# Mutating a nanobody against an archaeal PhoU domain protein

Target, a PhoU domain-containing protein from a Thermoprotei archaeon: MVLLSVLGIDFRRWARGLASLLYEFSKACEGVSGNSGVEGVEELIQVLRVDCLRCAEVLRVFLHVDYTDDYRLYVDSIGEGLVRSAVGALDKLSRLRVGGEEFRDALLDLKSFTKQVEVVVELFSKILDPPASPALRSIAALFRFHQELIDELLKGGSPLKSELKV

Starting nanobody (VHH): QVQLVESGGGLVQPGGSLRLSCAASGFTFSDYTMNWYRQVPGQGLEWVTSIGALGTKKYADSVKGRFTVSRDNPKSTVSLQMNSLKPEDTGVYYCMAQDIFDYDDYHWGQGTQVTVSS

Here is the predicted structure of the unmutated complex.
């Protein structure tokens, strides 16, 4: 994309870093699932696992990148802040217990992670041509949805108890 | 002060099992990739396994299927379960931590001896 070259952004390297981080995050969600026992968090972890995997595959397929587990690539391409948010959120999720003090902090870190992904993806969705542009808009919308779920949990509301309306 | 302290080494017969542990302190454990290396008598230092900050596990071909690495971030420990041990697994096993945000920032433990012998 000519605009990305003018901005000095290595889009393919960025996309590989983000896709790889999201893929590894989705795998890590399997490792923390079932540990907390906190109602609503398990549903959130499962939704995030599936959606992070979907987002990673969309990036891989439409932007023709391959996954890597090289953390140097993650930090150098998508930034230290986003990687820290992912690592920190997973660490706090791994420590959750019913009624524990870190429940709220874990959700706030997770919200920060999803917001940072949304912001970066939204920017690129506005400057890229199809098929990447609409795929990235879809991904940004998913991460906005994740933030709404997190907000409901932070309010103490019933997590993911929506029923089918007929 | 950064510290990595290995434990769990010892003498075991071929086919036996050992579980090594590495207790870490003085750094943010969750930011680090944790590694096991070994120094085999008469050979140089050999990479054995790694477990990434997000939990991705990697193994040297010589130990795949026999060794399992795991980490416990709340306890700041990494463990190495070694099954079906062979005499060639004999050596000093070192824990090594590498910061995923600064690859020049790494720390070594003092090592624990593993001896596989009749």
């Amino acid at each position: 994309m000519v605009l990305l070259s003018v901005l000095g952004i290595d889009f393919r390297r960025w996309a590989r870093g983000l896709a790889s981080l999201l893929y590894e995050f989705s795998k890590a969600c399997e490792g923390v699932s079932g540990n907390s026992g906190v109602e609503g968090v398990e549903e959130l972890i499962q939704v995030l696992r599936v959606d992070c995997l979907r987002c990673a595959e969309v990036l891989r397929v439409f932007l023709h990148v391959d996954y890597t587990d090289d953390y140097r690539l993650y930090v150098d391409s998508i930034g230290e802040g986003l990687v820290r948010s992912a690592v920190g959120a997973l660490d706090k999720l791994s420590r959750l217990r019913v009624g524990g003090e870190e429940f709220r902090d874990a959700l706030l870190d997770l919200k920060s992670f999803t917001k940072q992904v949304e912001v970066v993806v939204e920017l690129f969705s506005k400057i890229l041509d199809p098929p990447a542009s609409p795929a990235l808009r879809s991904i940004a919308a998913l991460f906005r949805f994740h933030q709404e779920l997190i907000d409901e949990l932070l309010k103490g509301g019933s997590p993911l108890k929506s029923e089918l309306k007929v | 002060q950064v510290q990595l302290v290995e434990s769990g080494g010892g003498l075991v017969q071929p086919g036996g099992s050992l579980r090594l542990s590495c207790a870490a302190s003085g750094f943010t454990f969750s930011d680090y990739t944790m590694n096991w290396y070994r120094q085999v008598p008469g050979q140089g230092l050999e990479w054995v396994t790694s477990i990434g900050a997000l939990g991705t596990k990697k193994y040297a071909d010589s130990v795949k299927g026999r060794f399992t690495v795991s980490r416990d971030n709340p306890k700041s420990t990494v463990s190495l379960q070694m099954n079906s041990l062979k005499p060639e697994d004999t050596g000093v096993y070192y824990c090594m931590a590498q910061d995923i945000f600064d690859y020049d920032d790494y720390h070594w433990g003092q090592g624990t001896q593993v001896t596989v012998s009749s």

The site was mostly helical. Target Y71, V75, V83 and V87 offered aromatic and aliphatic surface among charged residues such as E24, R72, E80, R84, D91 and loop residue D69. All three CDRs touched it, and the nanobody framework met target R95. Numbering is sequential along each chain, not by an antibody scheme.

All structures and outcomes here were computed rather than measured, so real binding may differ. Each mutant was compared with the template, the best design up to that point.

## L54->Y and I100->L

With L54->Y in CDR2 and I100->L in CDR3, the modelled interface deteriorated sharply. L54 had packed against target E24, Y71 and V87, and I100 against Y71. The mutant could not be placed reliably, leaving the responsible mutation unidentified.

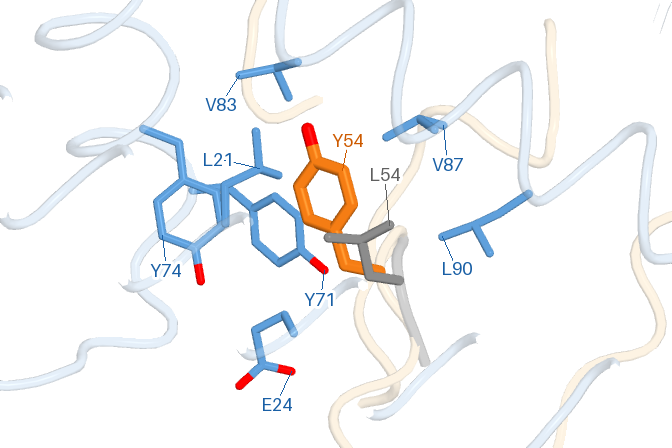
L54->Y laid onto the template's pose near target E24, Y71 and V87, with the old side chain gray, the new one orange and the target blue. Dashes in these pictures mark polar contacts in a single prediction; the text counts only contacts that most of the models share.

## S30->V

S30->V in CDR1 made no appreciable predicted difference. Serine had touched target D91, and valine also reached V87. That extra nonpolar contact brought no evident gain, and the template kept serine.

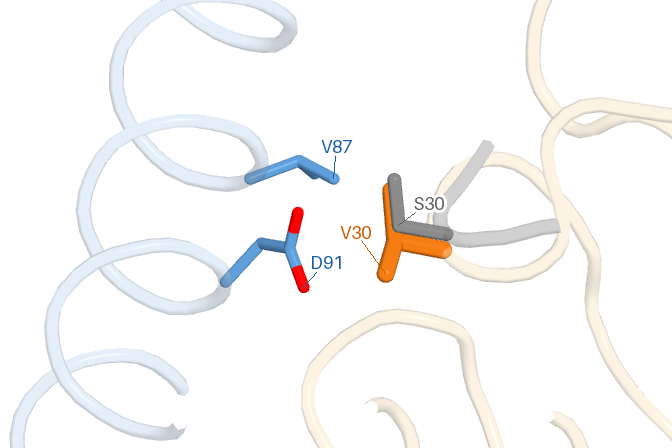
S30->V beside target V87 and D91.

## L54->R and F101->D

L54->R with F101->D in CDR3 was expected to hurt severely. F101 had rested on target V75, E80, V83 and R84. No dependable pose emerged. Both mutations put charges where hydrophobic side chains had packed, so either could have been costly.

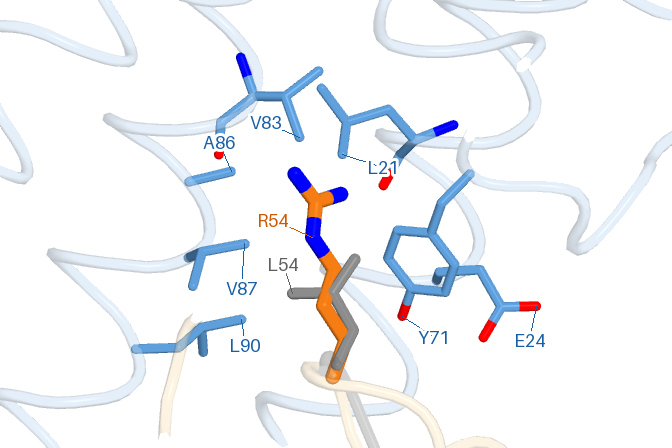
L54->R superimposed on the template's pose, near target E24, Y71 and V87.

## D31->F

D31->F in CDR1 improved the modelled interface and gave a new template. Aspartate had formed a salt bridge with target R84, whereas phenylalanine lay across R84, V87 and G88. Glycine leaves a helix surface open to a ring, and covering it was probably worth more than the ion pair. Binder S30 also gained a hydrogen bond to target D91, while binder A53 and Y103 lost ones to target Y71 and R72, respectively.

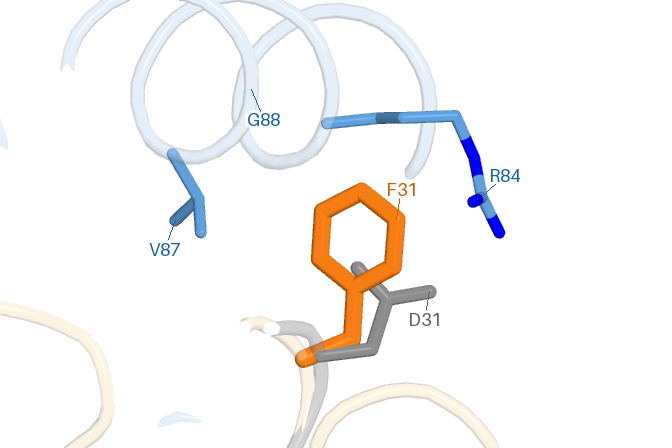
D31->F against target R84, V87 and G88.

## F101->Y

The predicted effect of F101->Y was strongly negative. Phenylalanine's packing on target V75, E80, V83 and R84 gave way to an uncertain pose. Tyrosine adds only a hydroxyl, which suggested little room for a polar tip near the two valines.

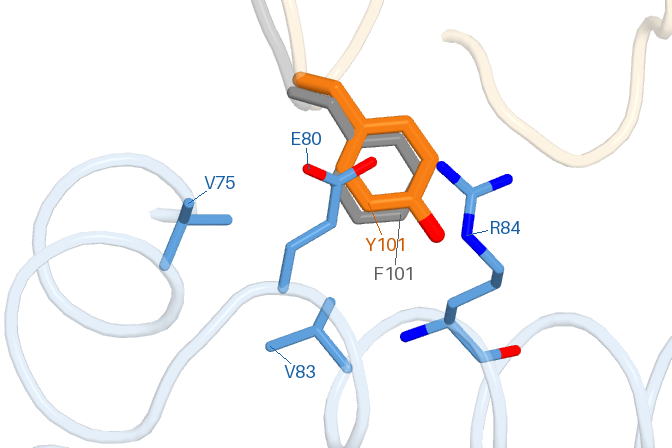
F101->Y with target V75, E80, V83 and R84.

## G52->P and A53->P

The CDR2 pair G52->P and A53->P was predicted to be about neutral and was not kept. P52 packed on target Y71, which glycine had only grazed, and P53 added V87 to alanine's Y71 contact. Binder T56 gained a backbone hydrogen bond to target E24 but left D69, so gains and losses may have cancelled.

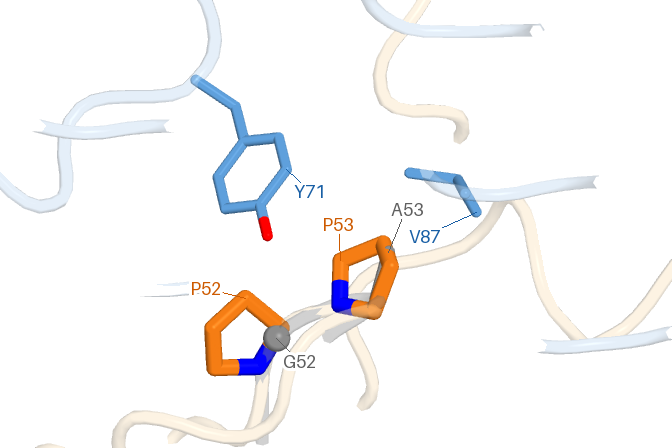
G52->P and A53->P beside target Y71 and V87.

## T56->S and Y106->V

T56->S in CDR2 with Y106->V in CDR3 was expected to help, and both entered the template. Serine retained threonine's hydrogen bond to target E24 but dropped its packing on D69. Position 106 had no persistent target contact before or after. These contacts did not explain the gain.

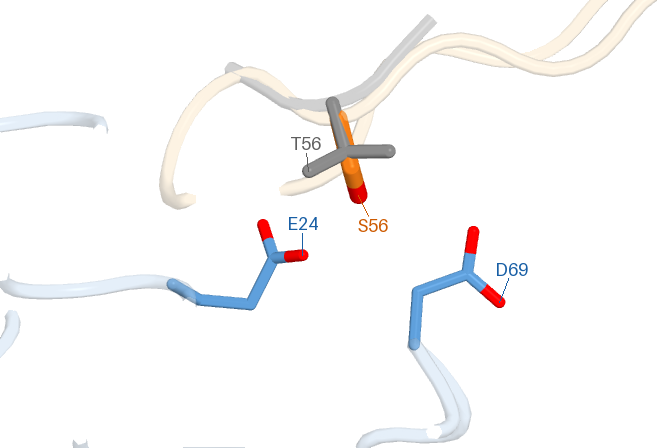
T56->S near target E24 and D69.

## A53->V and Y103->H

The modelled interface deteriorated with A53->V and the CDR3 mutation Y103->H. Valine extended alanine's packing from target Y71 to V87, histidine stayed on R72 as tyrosine had, and binder S56 gained a hydrogen bond to target Y71. Nothing in those contacts accounted for the decline.

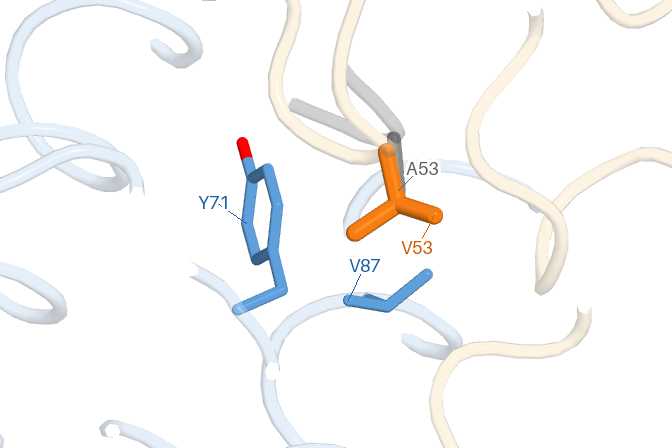
A53->V next to target Y71 and V87.

## L54->H and Y103->N

L54->H with Y103->N had a large negative predicted effect. L54 had contacted target E24, A28, Y71 and V87, and Y103 had leaned on R72. The mutant found no convincing position. Both replacements were more polar and may have packed poorly.

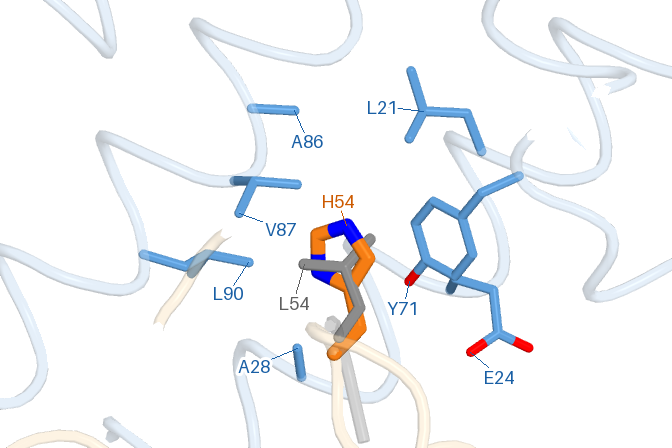
L54->H overlaid on the template's pose among target E24, A28, Y71 and V87.

## S56->Y and F101->Y

S56->Y with F101->Y was expected to hurt greatly. Serine had hydrogen-bonded to target E24 and phenylalanine had covered the V75 and V83 patch, but the mutant's placement was unresolved. F101->Y had been very damaging alone, so this said little about position 56.

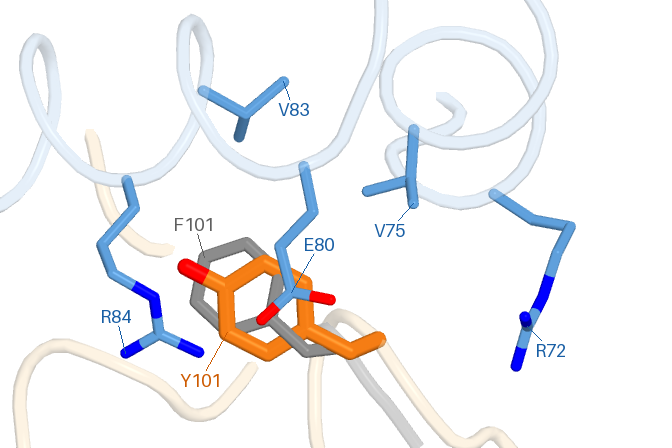
F101->Y placed on the template's pose near target V75, E80, V83 and R84.

## A53->P and D105->N

For A53->P with D105->N in CDR3, the predicted effect was positive, and this mutant became the template. Proline packed on target V87 as well as Y71, while neither residue at 105 held a lasting contact. Binder L54 traded packing on target Y71 for L90, and binder S56 picked up D69. Proline may have steadied CDR2, but it had also appeared in a neutral pair, and the removal of a negative charge at 105 could have contributed.

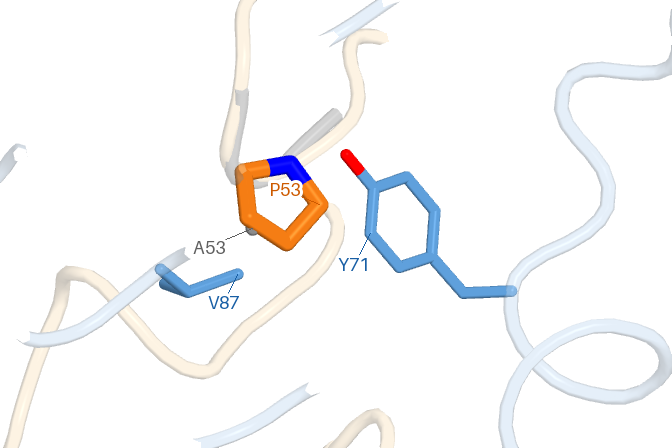
A53->P against target Y71 and V87.

## F101->Y and Y103->H

Combining F101->Y and Y103->H made the modelled interface much worse. Y101 kept target V75, E80 and R84 but lost V83. H103 still packed on target R72 and hydrogen-bonded to it, where tyrosine had bonded to its backbone. Binder F31 also slipped off target R84. The missing V83 contact fitted the idea that the hydroxyl kept the ring from seating.

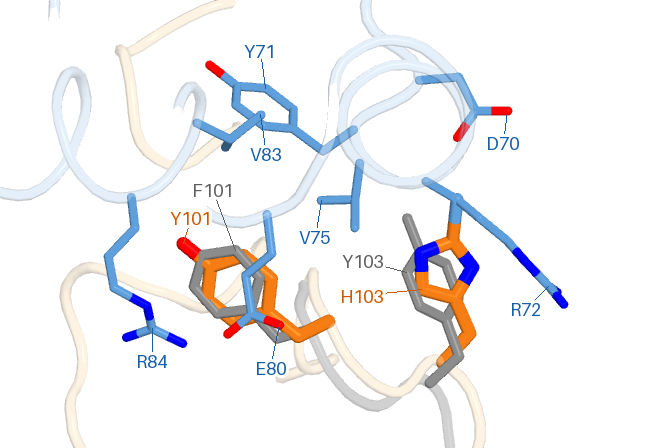
F101->Y and Y103->H with target R72, V75, E80, V83 and R84.

## L54->S

L54->S alone was expected to hurt badly. Leucine had packed on target E24, A28, V87 and L90, with a backbone hydrogen bond to Y71. Serine hydrogen-bonded to E24 and Y71 but lost all three nonpolar partners. Binder P53 lost its packing on target V87, and binder K58 its packing on D69. Polar bonds apparently could not replace filling this hydrophobic hollow.

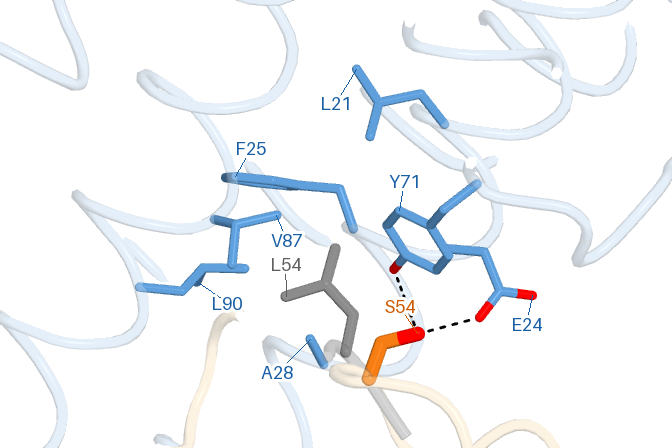
L54->S among target E24, A28, Y71, V87 and L90.

## L54->F and Y103->E

The predicted effect of L54->F with Y103->E was negative. Phenylalanine added packing on target L21, F25 and Y71, but lacked leucine's A28 contact and backbone hydrogen bond. E103 scarcely reached target R72 despite the opposite charge, giving up tyrosine's packing and hydrogen bond. Binder F31 also left target G88. Either mutation could have caused the decline.

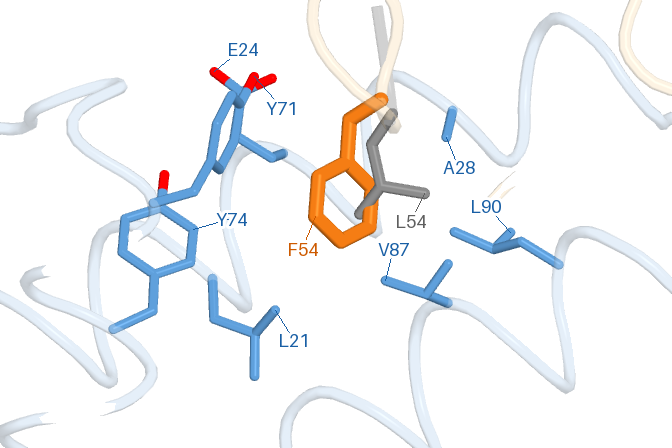
L54->F near target L21, E24, Y71, V87 and L90.

## S30->N and L54->F

With S30->N and L54->F, the modelled interface deteriorated steeply. N30 touched target V87 and D91 but lost serine's hydrogen bond to D91. F54 again spread to target L21 and F25, and now A86, without the backbone bond to Y71. Binder F31 lost target R84 and G88, and binder P53 lost V87. The larger ring may have displaced neighbouring loops, although its effect was not isolated.

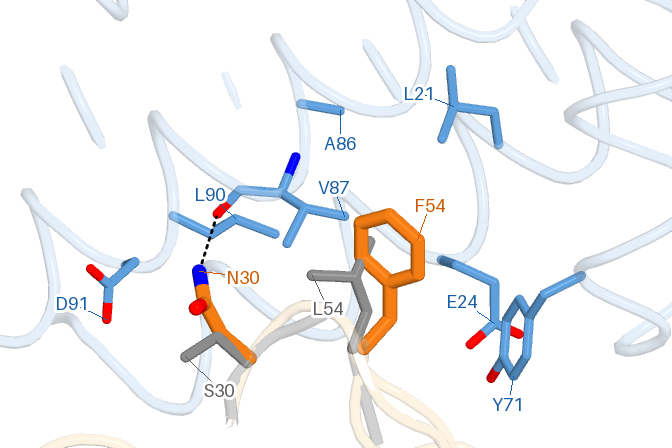
S30->N and L54->F with target L21, E24, Y71, V87, L90 and D91.

## F101->R

F101->R had a strongly negative predicted effect. Of phenylalanine's partners, target V75, E80, V83 and R84, arginine retained only E80. Binder F31 also lost target G88. A flexible cation was apparently a poor substitute for a nonpolar ring, even beside a glutamate.

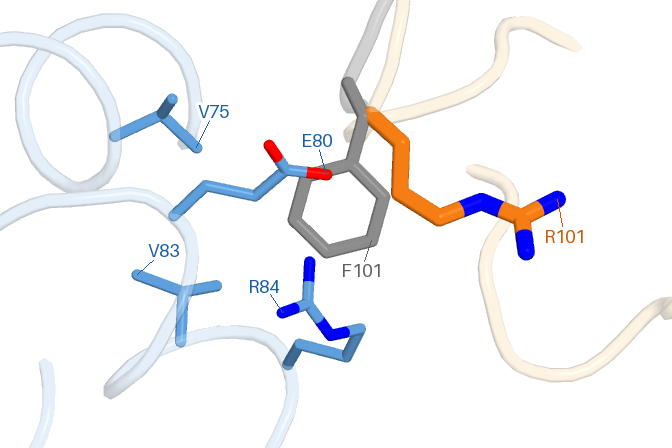
F101->R beside target V75, E80, V83 and R84.

## F101->Y and Y103->F

Exchanging the aromatics through F101->Y and Y103->F was expected to hurt heavily. Y101 touched target E80 and R84 but neither valine. F103 packed on target Y71 and R72 but, lacking a hydroxyl, lost the hydrogen bond to R72's backbone. Tyrosine at 101 could have been enough to explain the outcome.

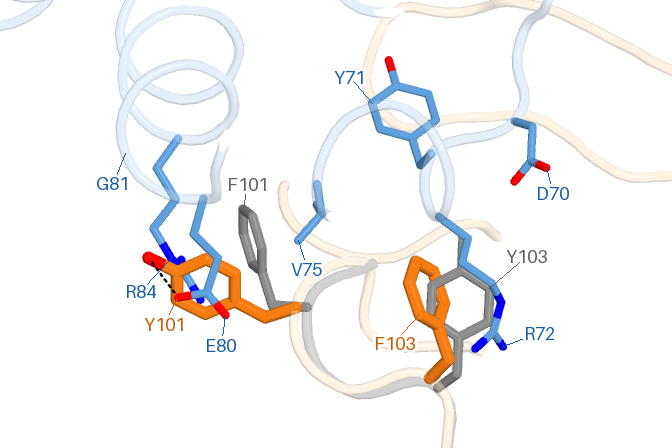
F101->Y and Y103->F with target Y71, R72, V75, E80 and R84.

## The best design

The best design carried D31->F, A53->P, T56->S, D105->N and Y106->V. Its modelled interface was far better than the starting one and was predicted with confidence.

Sequence: QVQLVESGGGLVQPGGSLRLSCAASGFTFSFYTMNWYRQVPGQGLEWVTSIGPLGSKKYADSVKGRFTVSRDNPKSTVSLQMNSLKPEDTGVYYCMAQDIFDYDNVHWGQGTQVTVSS

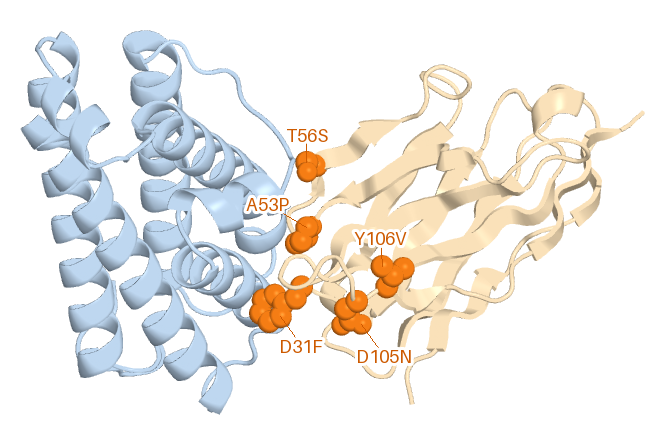
The whole final complex, with the target pale blue, the binder pale orange and side chains that differ from the start as orange spheres.

## What this target wants from a binder

The predictions favored three hydrophobic anchors on the binder: leucine at 54 against target A28, V87 and L90, phenylalanine at 101 against V75 and V83, and phenylalanine at 31 across R84, V87 and G88. Binder P53 and I100 added packing on target Y71.

Polar contacts surrounded these anchors in the best model. Binder S30 hydrogen-bonded to target D91, S56 to E24 and Y103 to the backbone of R72, while binder K58 formed a salt bridge with D69. The framework backbone at N73 and P74 bonded to target R95. The mutations at 53, 56, 105 and 106 were favored only in pairs, so their individual worth remained unknown.

The predictions argued most clearly against polar or charged residues at 54 and 101, including even tyrosine at 101. Aromatics at 54 and replacements for Y103 also fared poorly, though always alongside another mutation. Extra contacts alone did not ensure a predicted gain, and the favored designs added nonpolar coverage while keeping L54 and F101 seated.